# Reading nanobody mutations against a FeoA-like protein

The target is a ferrous iron transporter FeoA-like domain-containing protein from the Terrabacteria group. The site of interest spans several β-strands and neighbouring helices, mixing hydrophobic side chains with charged ones.

Target sequence: MQPLTKVMQGATCTVKWALGLPETVEKLHELKIEQGSKLQVVCKSSDYMIIGVGSKRYAVGNEIAGRIQV

Starting nanobody (VHH) sequence: EVQLLESGGGLVQPGGSLRLSCAASGFTFSSYAMSWVRQAPGKGPEWVSGIHSKTNKKYYADSVQGRFTISRDNSKNTLYLQMNSLRAEDTAVYYCARGGADGIFIFPIADDFDSRGQGTLVTVSS

A model of the two together, with the target as the first chain:
């Protein structure tokens, strides 16, 4: 189990759980970023990353991505 | 209904500056993280910058870091992008996009109309 920020660019992973403020976790679930979701790490940068969830792409700050365990 | 209306694009020489605006309506602007996305001719969309709803924490793609500044005015429901030191590779249609929460920015596919406006064209050419 590792934070999403440690997943290599180009790799896929499955969400185990996420920690954070209740409103942040609720928003992740609305975007289908929840336990069992498959994520693709499209691009990594110094303070954010681009992830793919199905056909959608999100730019996620590393402070949020680092709280998602995969 | 969510409406996002971009403006401020135009033709500018390399090294020049432009300020883009995005007028938002149909949702509680102050509750959403917002972003700028651009699409150059013949290319897929590229996420450019994002800004938190409450903290004003700002994020920039490496390609624009140090040259572009994102800002917002929640009292005017308006998102801004100050673009300095413009280069030919910055030529694109620029869209604003609504995010879901601070630190999460929706990055719409080119034919997805749910969370972006019609865009404003920036052309950087001598």
């Amino acid at each position: 189990m590792q934070p999403l920020t440690k997943v290599m660019q180009g790799a896929t992973c499955t969400v185990k759980w996420a920690l954070g403020l209740p409103e942040t976790v609720e928003k992740l679930h609305e975007l289908k970023i929840e336990q069992g979701s498959k994520l693709q790490v499209v691009c990594k940068s110094s303070d954010y990353m681009i992830i793919g969830v199905g056909s959608k792409r999100y730019a996620v700050g590393n402070e949020i991505a680092g709280r998602i365990q995969v | 209904e969510v409406q996002l209306l971009e403006s401020g694009g135009g033709l500018v020489q390399p090294g020049g500056s432009l300020r883009l605006s995005c007028a938002a309506s149909g949702f509680t602007f102050s509750s959403y993280a917002m972003s700028w996305v651009r699409q150059a001719p013949g290319k897929g969309p590229e996420w450019v910058s994002g800004i938190h709803s409450k903290t004003n924490k700002k994020y920039y793609a490496d390609s624009v870091q140090g040259r572009f500044t994102i800002s917002r005015d929640n009292s005017k429901n308006t998102l801004y992008l100050q673009m300095n030191s413009l280069r030919a590779e910055d030529t694109a249609v620029y869209y604003c996009a609504r995010g879901g929460a601070d630190g999460i920015f929706i990055f719409p596919i080119a034919d997805d109309f749910d969370s972006r406006g019609q865009g404003t064209l920036v052309t950087v050419s001598s």

Numbering runs sequentially along each chain and follows no antibody scheme. All structures here are computed, and each outcome is judged from the modelled interface, not measured.

At the start, the binder's CDR3 loop lies along target Arg57 to Gly61, while its Trp47, Tyr59 and Asp62 add contacts nearby. Each mutant is made from, and compared with, the reference, meaning the best design so far. Mutations are always in the binder, and target residues are marked as such.

## Tyr32→Gln + Tyr59→Asn

Q: What happens when tyrosines in CDR1 and CDR2 become smaller amides?

A: Predicted binding is much weaker with Tyr32→Gln + Tyr59→Asn. Tyr32 only grazes target Lys27, whereas Tyr59 rests against target Asp47 and Gly61 and hydrogen-bonds to target Glu63. The mutant cannot be placed reliably. Losing the reach of Tyr59 is a plausible cause, but neither mutation is tested alone.

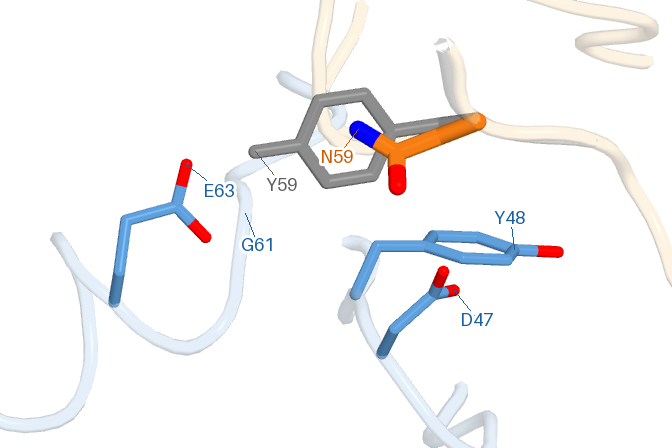
Tyr59→Asn, laid onto the reference pose near target Asp47, Tyr48, Gly61 and Glu63, with the old side chain gray, the new one orange and target residues blue. Throughout, dashed lines are the polar contacts of just the one model drawn; the text follows the consensus of the predictions, so the two can differ.

## Ala110→Asp

Q: How does a negative charge at CDR3 position 110 fare?

A: Ala110→Asp gives a far better predicted binder, which becomes the reference. Alanine has no lasting contact, but aspartate lies against target Arg57, forming a salt bridge with its side chain and a hydrogen bond with its backbone.

The pose also shifts, moving CDR3 along the strand by two residues. Phe105 replaces Gly103 as the backbone partner of target Gly61, Phe107 pairs with target Ala59, and Ile109 with target Arg57. Ile104 moves to target Thr24, leaving target Leu28 and Ile64 to Ile106, and framework Pro45 gains a backbone hydrogen bond to target Arg57. The benefit probably reflects both the charge pair and this new alignment.

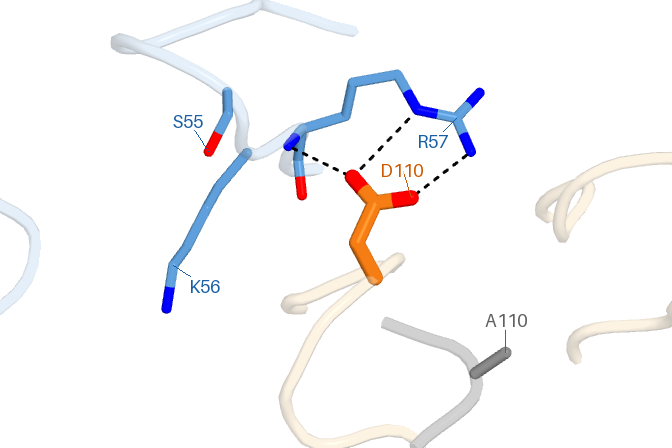
Ala110→Asp beside target Ser55, Lys56 and Arg57, with the old binder laid onto the new pose.

## Ile104→Leu + Ile109→Phe

Q: What if two CDR3 isoleucines take other hydrophobic shapes?

A: Ile104→Leu + Ile109→Phe is predicted to be very harmful. Ile104 lies against target Glu23, Thr24 and Lys27, while leucine merely brushes target Ile64. Ile109 contacts target Ile50, Arg57 and Tyr58; phenylalanine keeps only the arginine, without the backbone pairing. Pro45 and Asp110 also lose hydrogen bonds to that arginine, suggesting a disturbance beyond the mutated positions.

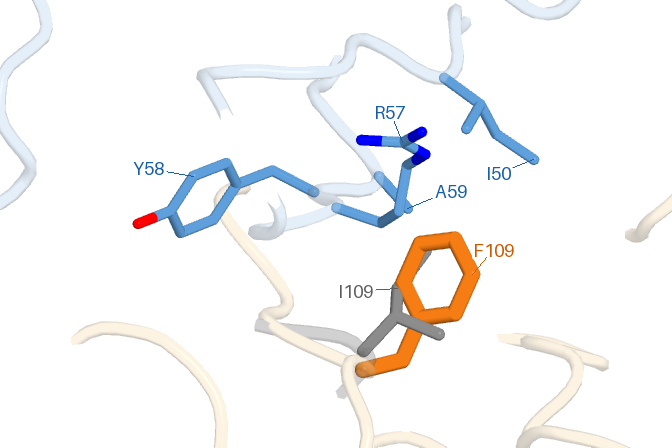
Ile109→Phe with target Ile50, Arg57, Tyr58 and Ala59.

## Ile109→Gln + Asp111→Glu

Q: What comes of a polar residue at 109 and a longer acid at 111?

A: The Ile109→Gln + Asp111→Glu mutant is a much poorer predicted binder. In the reference, Ile109 covers target Ile50 and Tyr58, and Asp111 forms a salt bridge with target Lys56. No dependable pose emerges for the mutant. Glutamine may suit the hydrophobic patch poorly, and glutamate may misplace the charge; their effects cannot be separated.

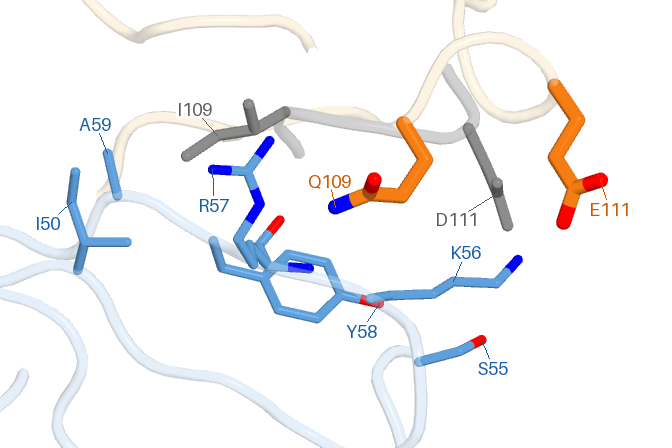
Ile109→Gln + Asp111→Glu, laid onto the reference pose near target Ile50, Lys56, Arg57 and Tyr58.

## Phe107→Lys

Q: How does lysine compare with an aromatic ring at 107?

A: Phe107→Lys makes predicted binding far weaker. Phe107 sits on target Ala59 and pairs with its backbone, while the mutant's placement is uncertain. Lysine could offer the same backbone bond, so the likely problem is trading a broad nonpolar ring for a flexible, charged chain.

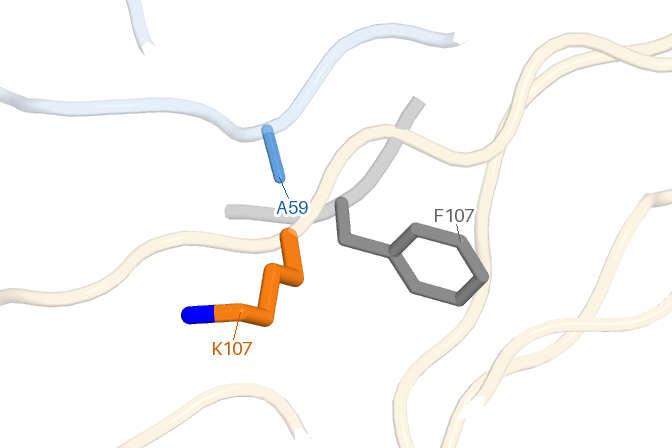
Phe107→Lys beside target Ala59.

## Ile109→Phe

Q: What does phenylalanine at 109 do by itself?

A: Alone, Ile109→Phe is predicted to be very harmful. The ring keeps isoleucine's contacts with target Ile50, Arg57 and Tyr58, including the backbone bond, and binder Asp112 even gains a salt bridge to target Lys56. These contacts do not explain the loss. Perhaps the compact, β-branched isoleucine fits better: touching the same neighbours need not mean fitting them equally well.

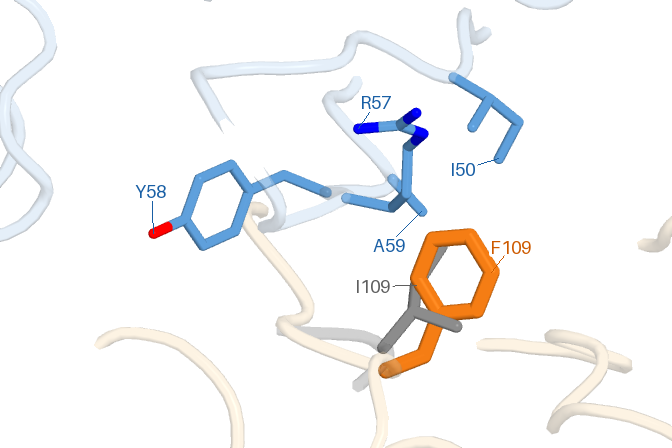
Ile109→Phe among target Ile50, Arg57, Tyr58 and Ala59.

## Ile106→Leu + Asp110→Arg

Q: What follows from moving a branch at 106 and reversing the charge at 110?

A: Ile106→Leu + Asp110→Arg yields a far poorer predicted binder, with no trustworthy pose. Ile106 normally nestles among target Leu28, Leu31, Val60 and Ile64, and Asp110 pairs with target Arg57. Repulsion between arginines is a reasonable inference, though leucine may also fit the pocket less well.

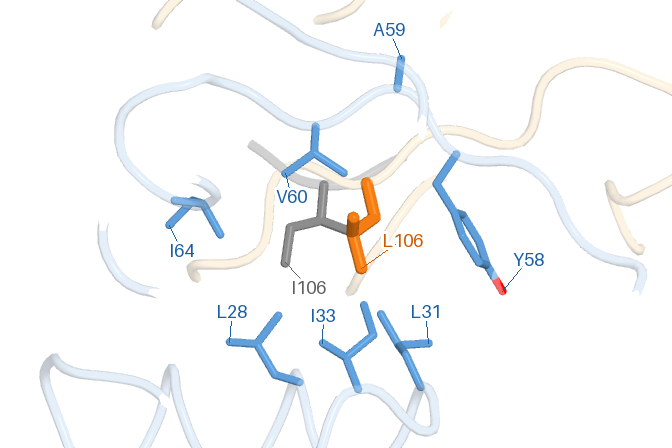
Ile106→Leu with target Leu28, Leu31, Tyr58, Val60 and Ile64.

## Gly100→Leu

Q: What does adding a side chain at CDR3 position 100 do?

A: Gly100→Leu is predicted to be harmless but no real help, so the reference stays. Glycine has no regular partner, whereas leucine reaches target Leu31 and Tyr58. Ala101 also meets target Lys27, and Ile109 meets target Ala59. The extra contacts do not explain why the outcome is about the same.

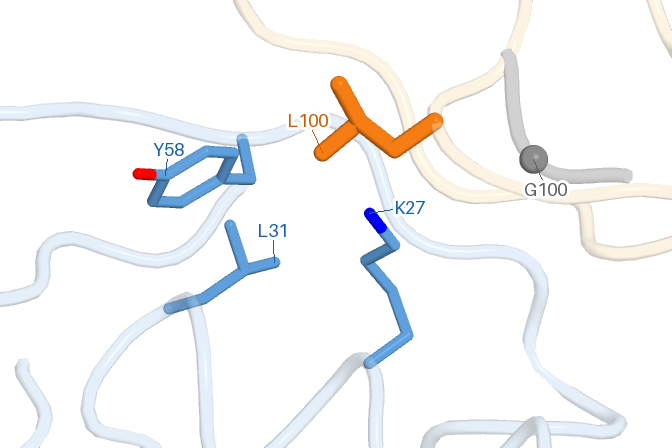
Gly100→Leu near target Lys27, Leu31 and Tyr58.

## Gly100→Leu + Phe105→Pro

Q: And if that leucine comes with a proline at 105?

A: Predicted binding is stronger with Gly100→Leu + Phe105→Pro, and both are carried forward. Leu100 only skims target Leu31. Pro105 keeps phenylalanine's backbone bond to target Gly61 and adds packing against target Gly61, Glu63 and Ile64. Binder Asp62 gains a backbone hydrogen bond with target Tyr48. Since leucine alone changes little, proline probably drives the gain, perhaps by holding the loop in a close-fitting shape.

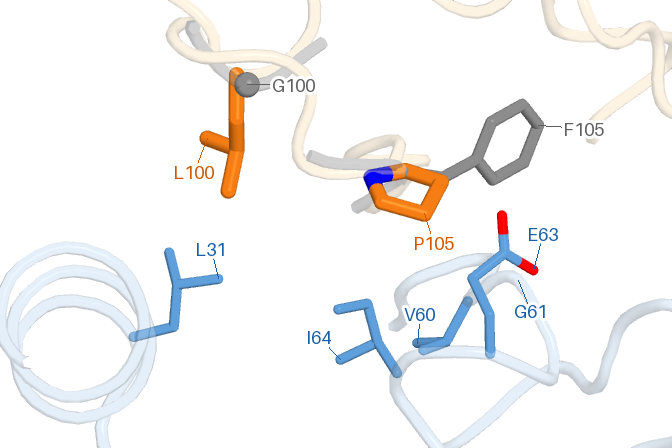
Gly100→Leu + Phe105→Pro with target Leu31, Val60, Gly61, Glu63 and Ile64.

## Ala101→Pro

Q: How does CDR3 respond to a proline at 101?

A: Ala101→Pro is predicted to be helpful and joins the reference. Alanine makes no consistent contact, while proline leans on target Lys27. Lysine's hydrocarbon stem can serve as a packing surface, and proline's restricted backbone may also reduce the cost of ordering the loop.

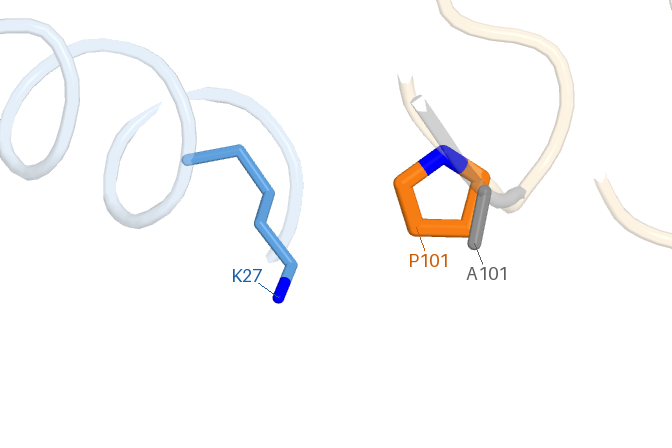
Ala101→Pro beside target Lys27.

## Ile106→Asp

Q: What is the effect of an acid at 106?

A: Ile106→Asp produces a much poorer predicted binder. Isoleucine is tucked against target Leu31, Tyr58 and Val60, and the aspartate mutant has no convincing placement. Burying a carboxylate among these side chains would probably strip away its water without supplying an opposite charge.

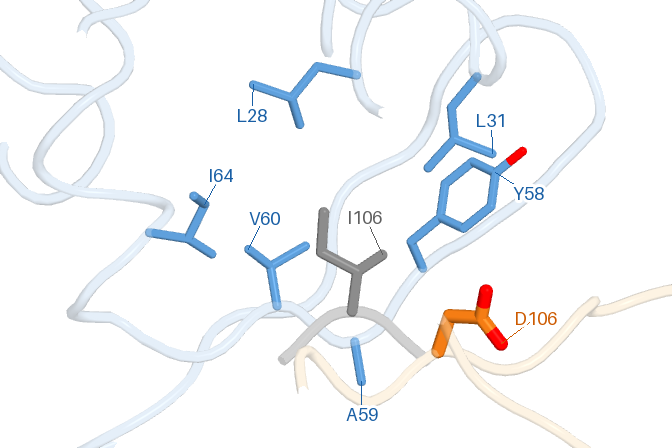
Ile106→Asp, laid onto the reference pose among target Leu28, Leu31, Tyr58, Val60 and Ile64.

## Ile109→Met + Asp110→Trp

Q: How do methionine and tryptophan fare at 109 and 110?

A: Predicted binding is far weaker with Ile109→Met + Asp110→Trp. The original pair grips the backbone of target Arg57, with Ile109 also touching target Ile50, Tyr58 and Ala59. The mutant's pose is too uncertain to read. Tryptophan cannot reproduce aspartate's salt bridge, and methionine lacks isoleucine's branch, so either could contribute.

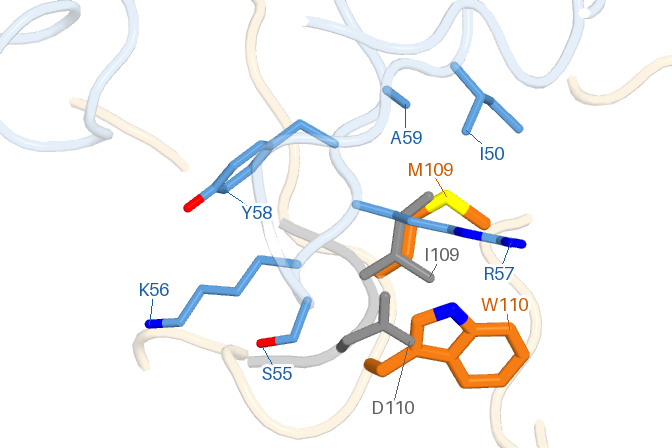
Ile109→Met + Asp110→Trp near target Ile50, Lys56, Arg57 and Tyr58.

## Phe107→Leu

Q: What if position 107 stays hydrophobic but becomes aliphatic?

A: Phe107→Leu is predicted to be very harmful. Phenylalanine covers target Ala59 and bonds to its backbone, whereas leucine leaves the complex without a reliable pose. With lysine also faring badly, the ring's size or flatness seems to matter beyond simple hydrophobicity.

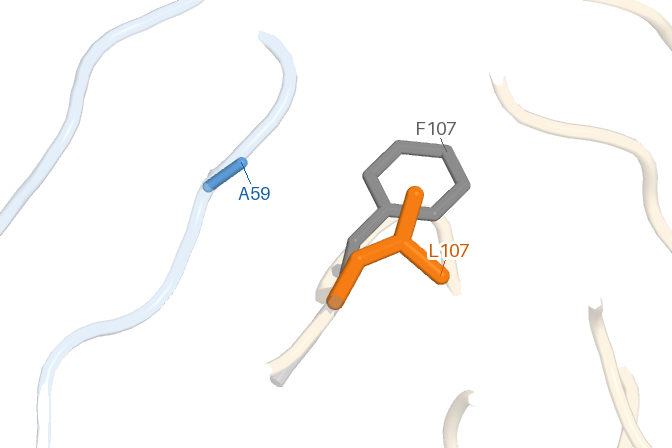
Phe107→Leu beside target Ala59.

## Leu100→Asn + Ile104→Leu

Q: What results from an amide at 100 together with leucine at 104?

A: Leu100→Asn + Ile104→Leu makes a poorer predicted binder. Leu100 rests on target Leu31 in this reference, but asparagine hardly reaches it. Position 104 still meets target Thr24 and Lys27. Elsewhere, binder Lys57 loses its salt bridge with target Asp47, and Ile109 leaves target Ala59. This mutant alone cannot show which mutation is responsible.

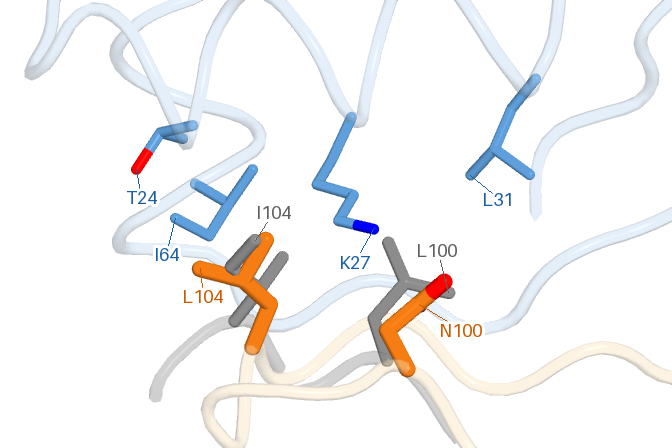
Leu100→Asn + Ile104→Leu with target Thr24, Lys27, Leu31 and Ile64.

## Ile104→Tyr + Pro105→Gln

Q: What about tyrosine at 104 next to glutamine at 105?

A: With Ile104→Tyr + Pro105→Gln, predicted binding is much weaker. Tyrosine retains contact with target Thr24 and Lys27. Glutamine keeps the backbone bond but loses proline's packing against target Gly61, Glu63 and Ile64. Leu100 also parts from target Leu31, and Ile109 from target Ala59. A looser loop is plausible, though tyrosine's bulk may share the blame.

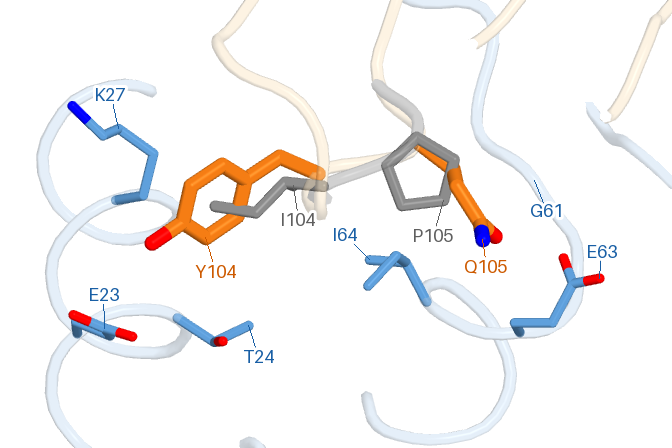
Ile104→Tyr + Pro105→Gln near target Thr24, Lys27, Gly61, Glu63 and Ile64.

## His52→Leu + Pro108→Tyr

Q: How do a CDR2 leucine and a CDR3 tyrosine act together?

A: His52→Leu + Pro108→Tyr gives a better predicted binder and becomes the reference. His52 just brushes target Glu63, and leucine has no persistent contact. Tyr108, like proline, lies against target Tyr58. Ile106 gains target Leu28, while Leu100 loses target Leu31 and binder Lys57 loses target Asp47. Aromatic packing at 108 may help, but these mixed changes do not clearly explain the gain, and neither mutation is isolated.

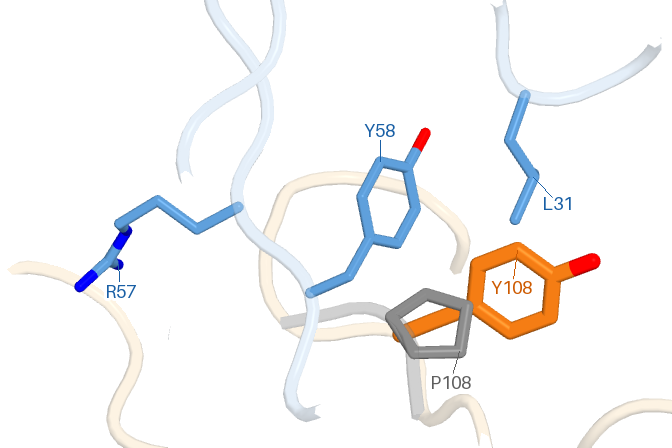
Pro108→Tyr with target Leu31, Arg57 and Tyr58.

## Ile104→Leu

Q: What does leucine at 104 do on its own?

A: Ile104→Leu is predicted to be harmful. Both isomers touch target Thr24 and Lys27, but with leucine, Pro101 loses target Lys27 and Ile106 loses target Leu28. Isoleucine's β-branch may help position its neighbours, which would fit the losses in the other mutants that replace it.

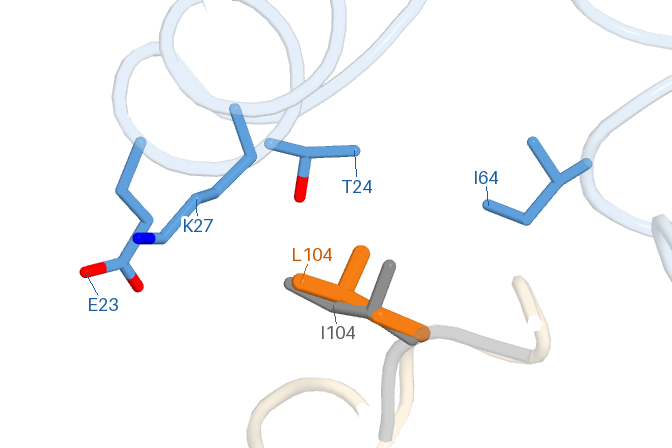
Ile104→Leu near target Glu23, Thr24, Lys27 and Ile64.

## The best design and what the predictions favor

The best design carries His52→Leu + Gly100→Leu + Ala101→Pro + Phe105→Pro + Pro108→Tyr + Ala110→Asp. It is a far better predicted binder than the start, with a confidently modelled interface.

Final sequence: EVQLLESGGGLVQPGGSLRLSCAASGFTFSSYAMSWVRQAPGKGPEWVSGILSKTNKKYYADSVQGRFTISRDNSKNTLYLQMNSLRAEDTAVYYCARGLPDGIPIFYIDDDFDSRGQGTLVTVSS

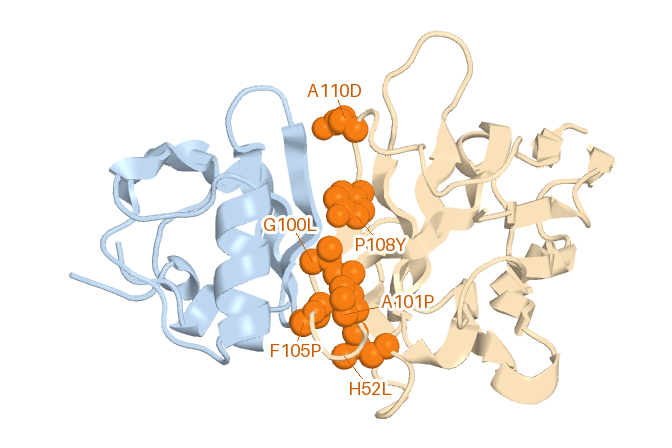
The whole final complex, with the target pale blue, the binder pale orange and side chains that differ from the start as orange spheres.

The predictions favor a CDR3 that pairs its backbone with target Arg57, Ala59 and Gly61 while filling the adjacent hydrophobic surface. Along this stretch they prefer isoleucine at 106 for the pocket around target Leu31 and Val60, phenylalanine at 107 over target Ala59, isoleucine at 109 against target Ile50, and aspartate at 110 opposite target Arg57.

Toward the helices, they favor prolines at 101 and 105 and β-branched isoleucine at 104. Position 100 accepts glycine or leucine, while Leu52 and Tyr108 are supported only as a pair. Binder Trp47, Tyr59 and Asp62 extend the interface outside CDR3, and Asp112 pairs with target Lys56.

The predictions argue against charges at 106 or 107 and, less directly, against giving up the acid at 110 or the tyrosine at 59. They also disfavor seemingly mild swaps, such as leucine at 104 or 107 and phenylalanine at 109, because this surface appears to need a particular shape as well as hydrophobic character.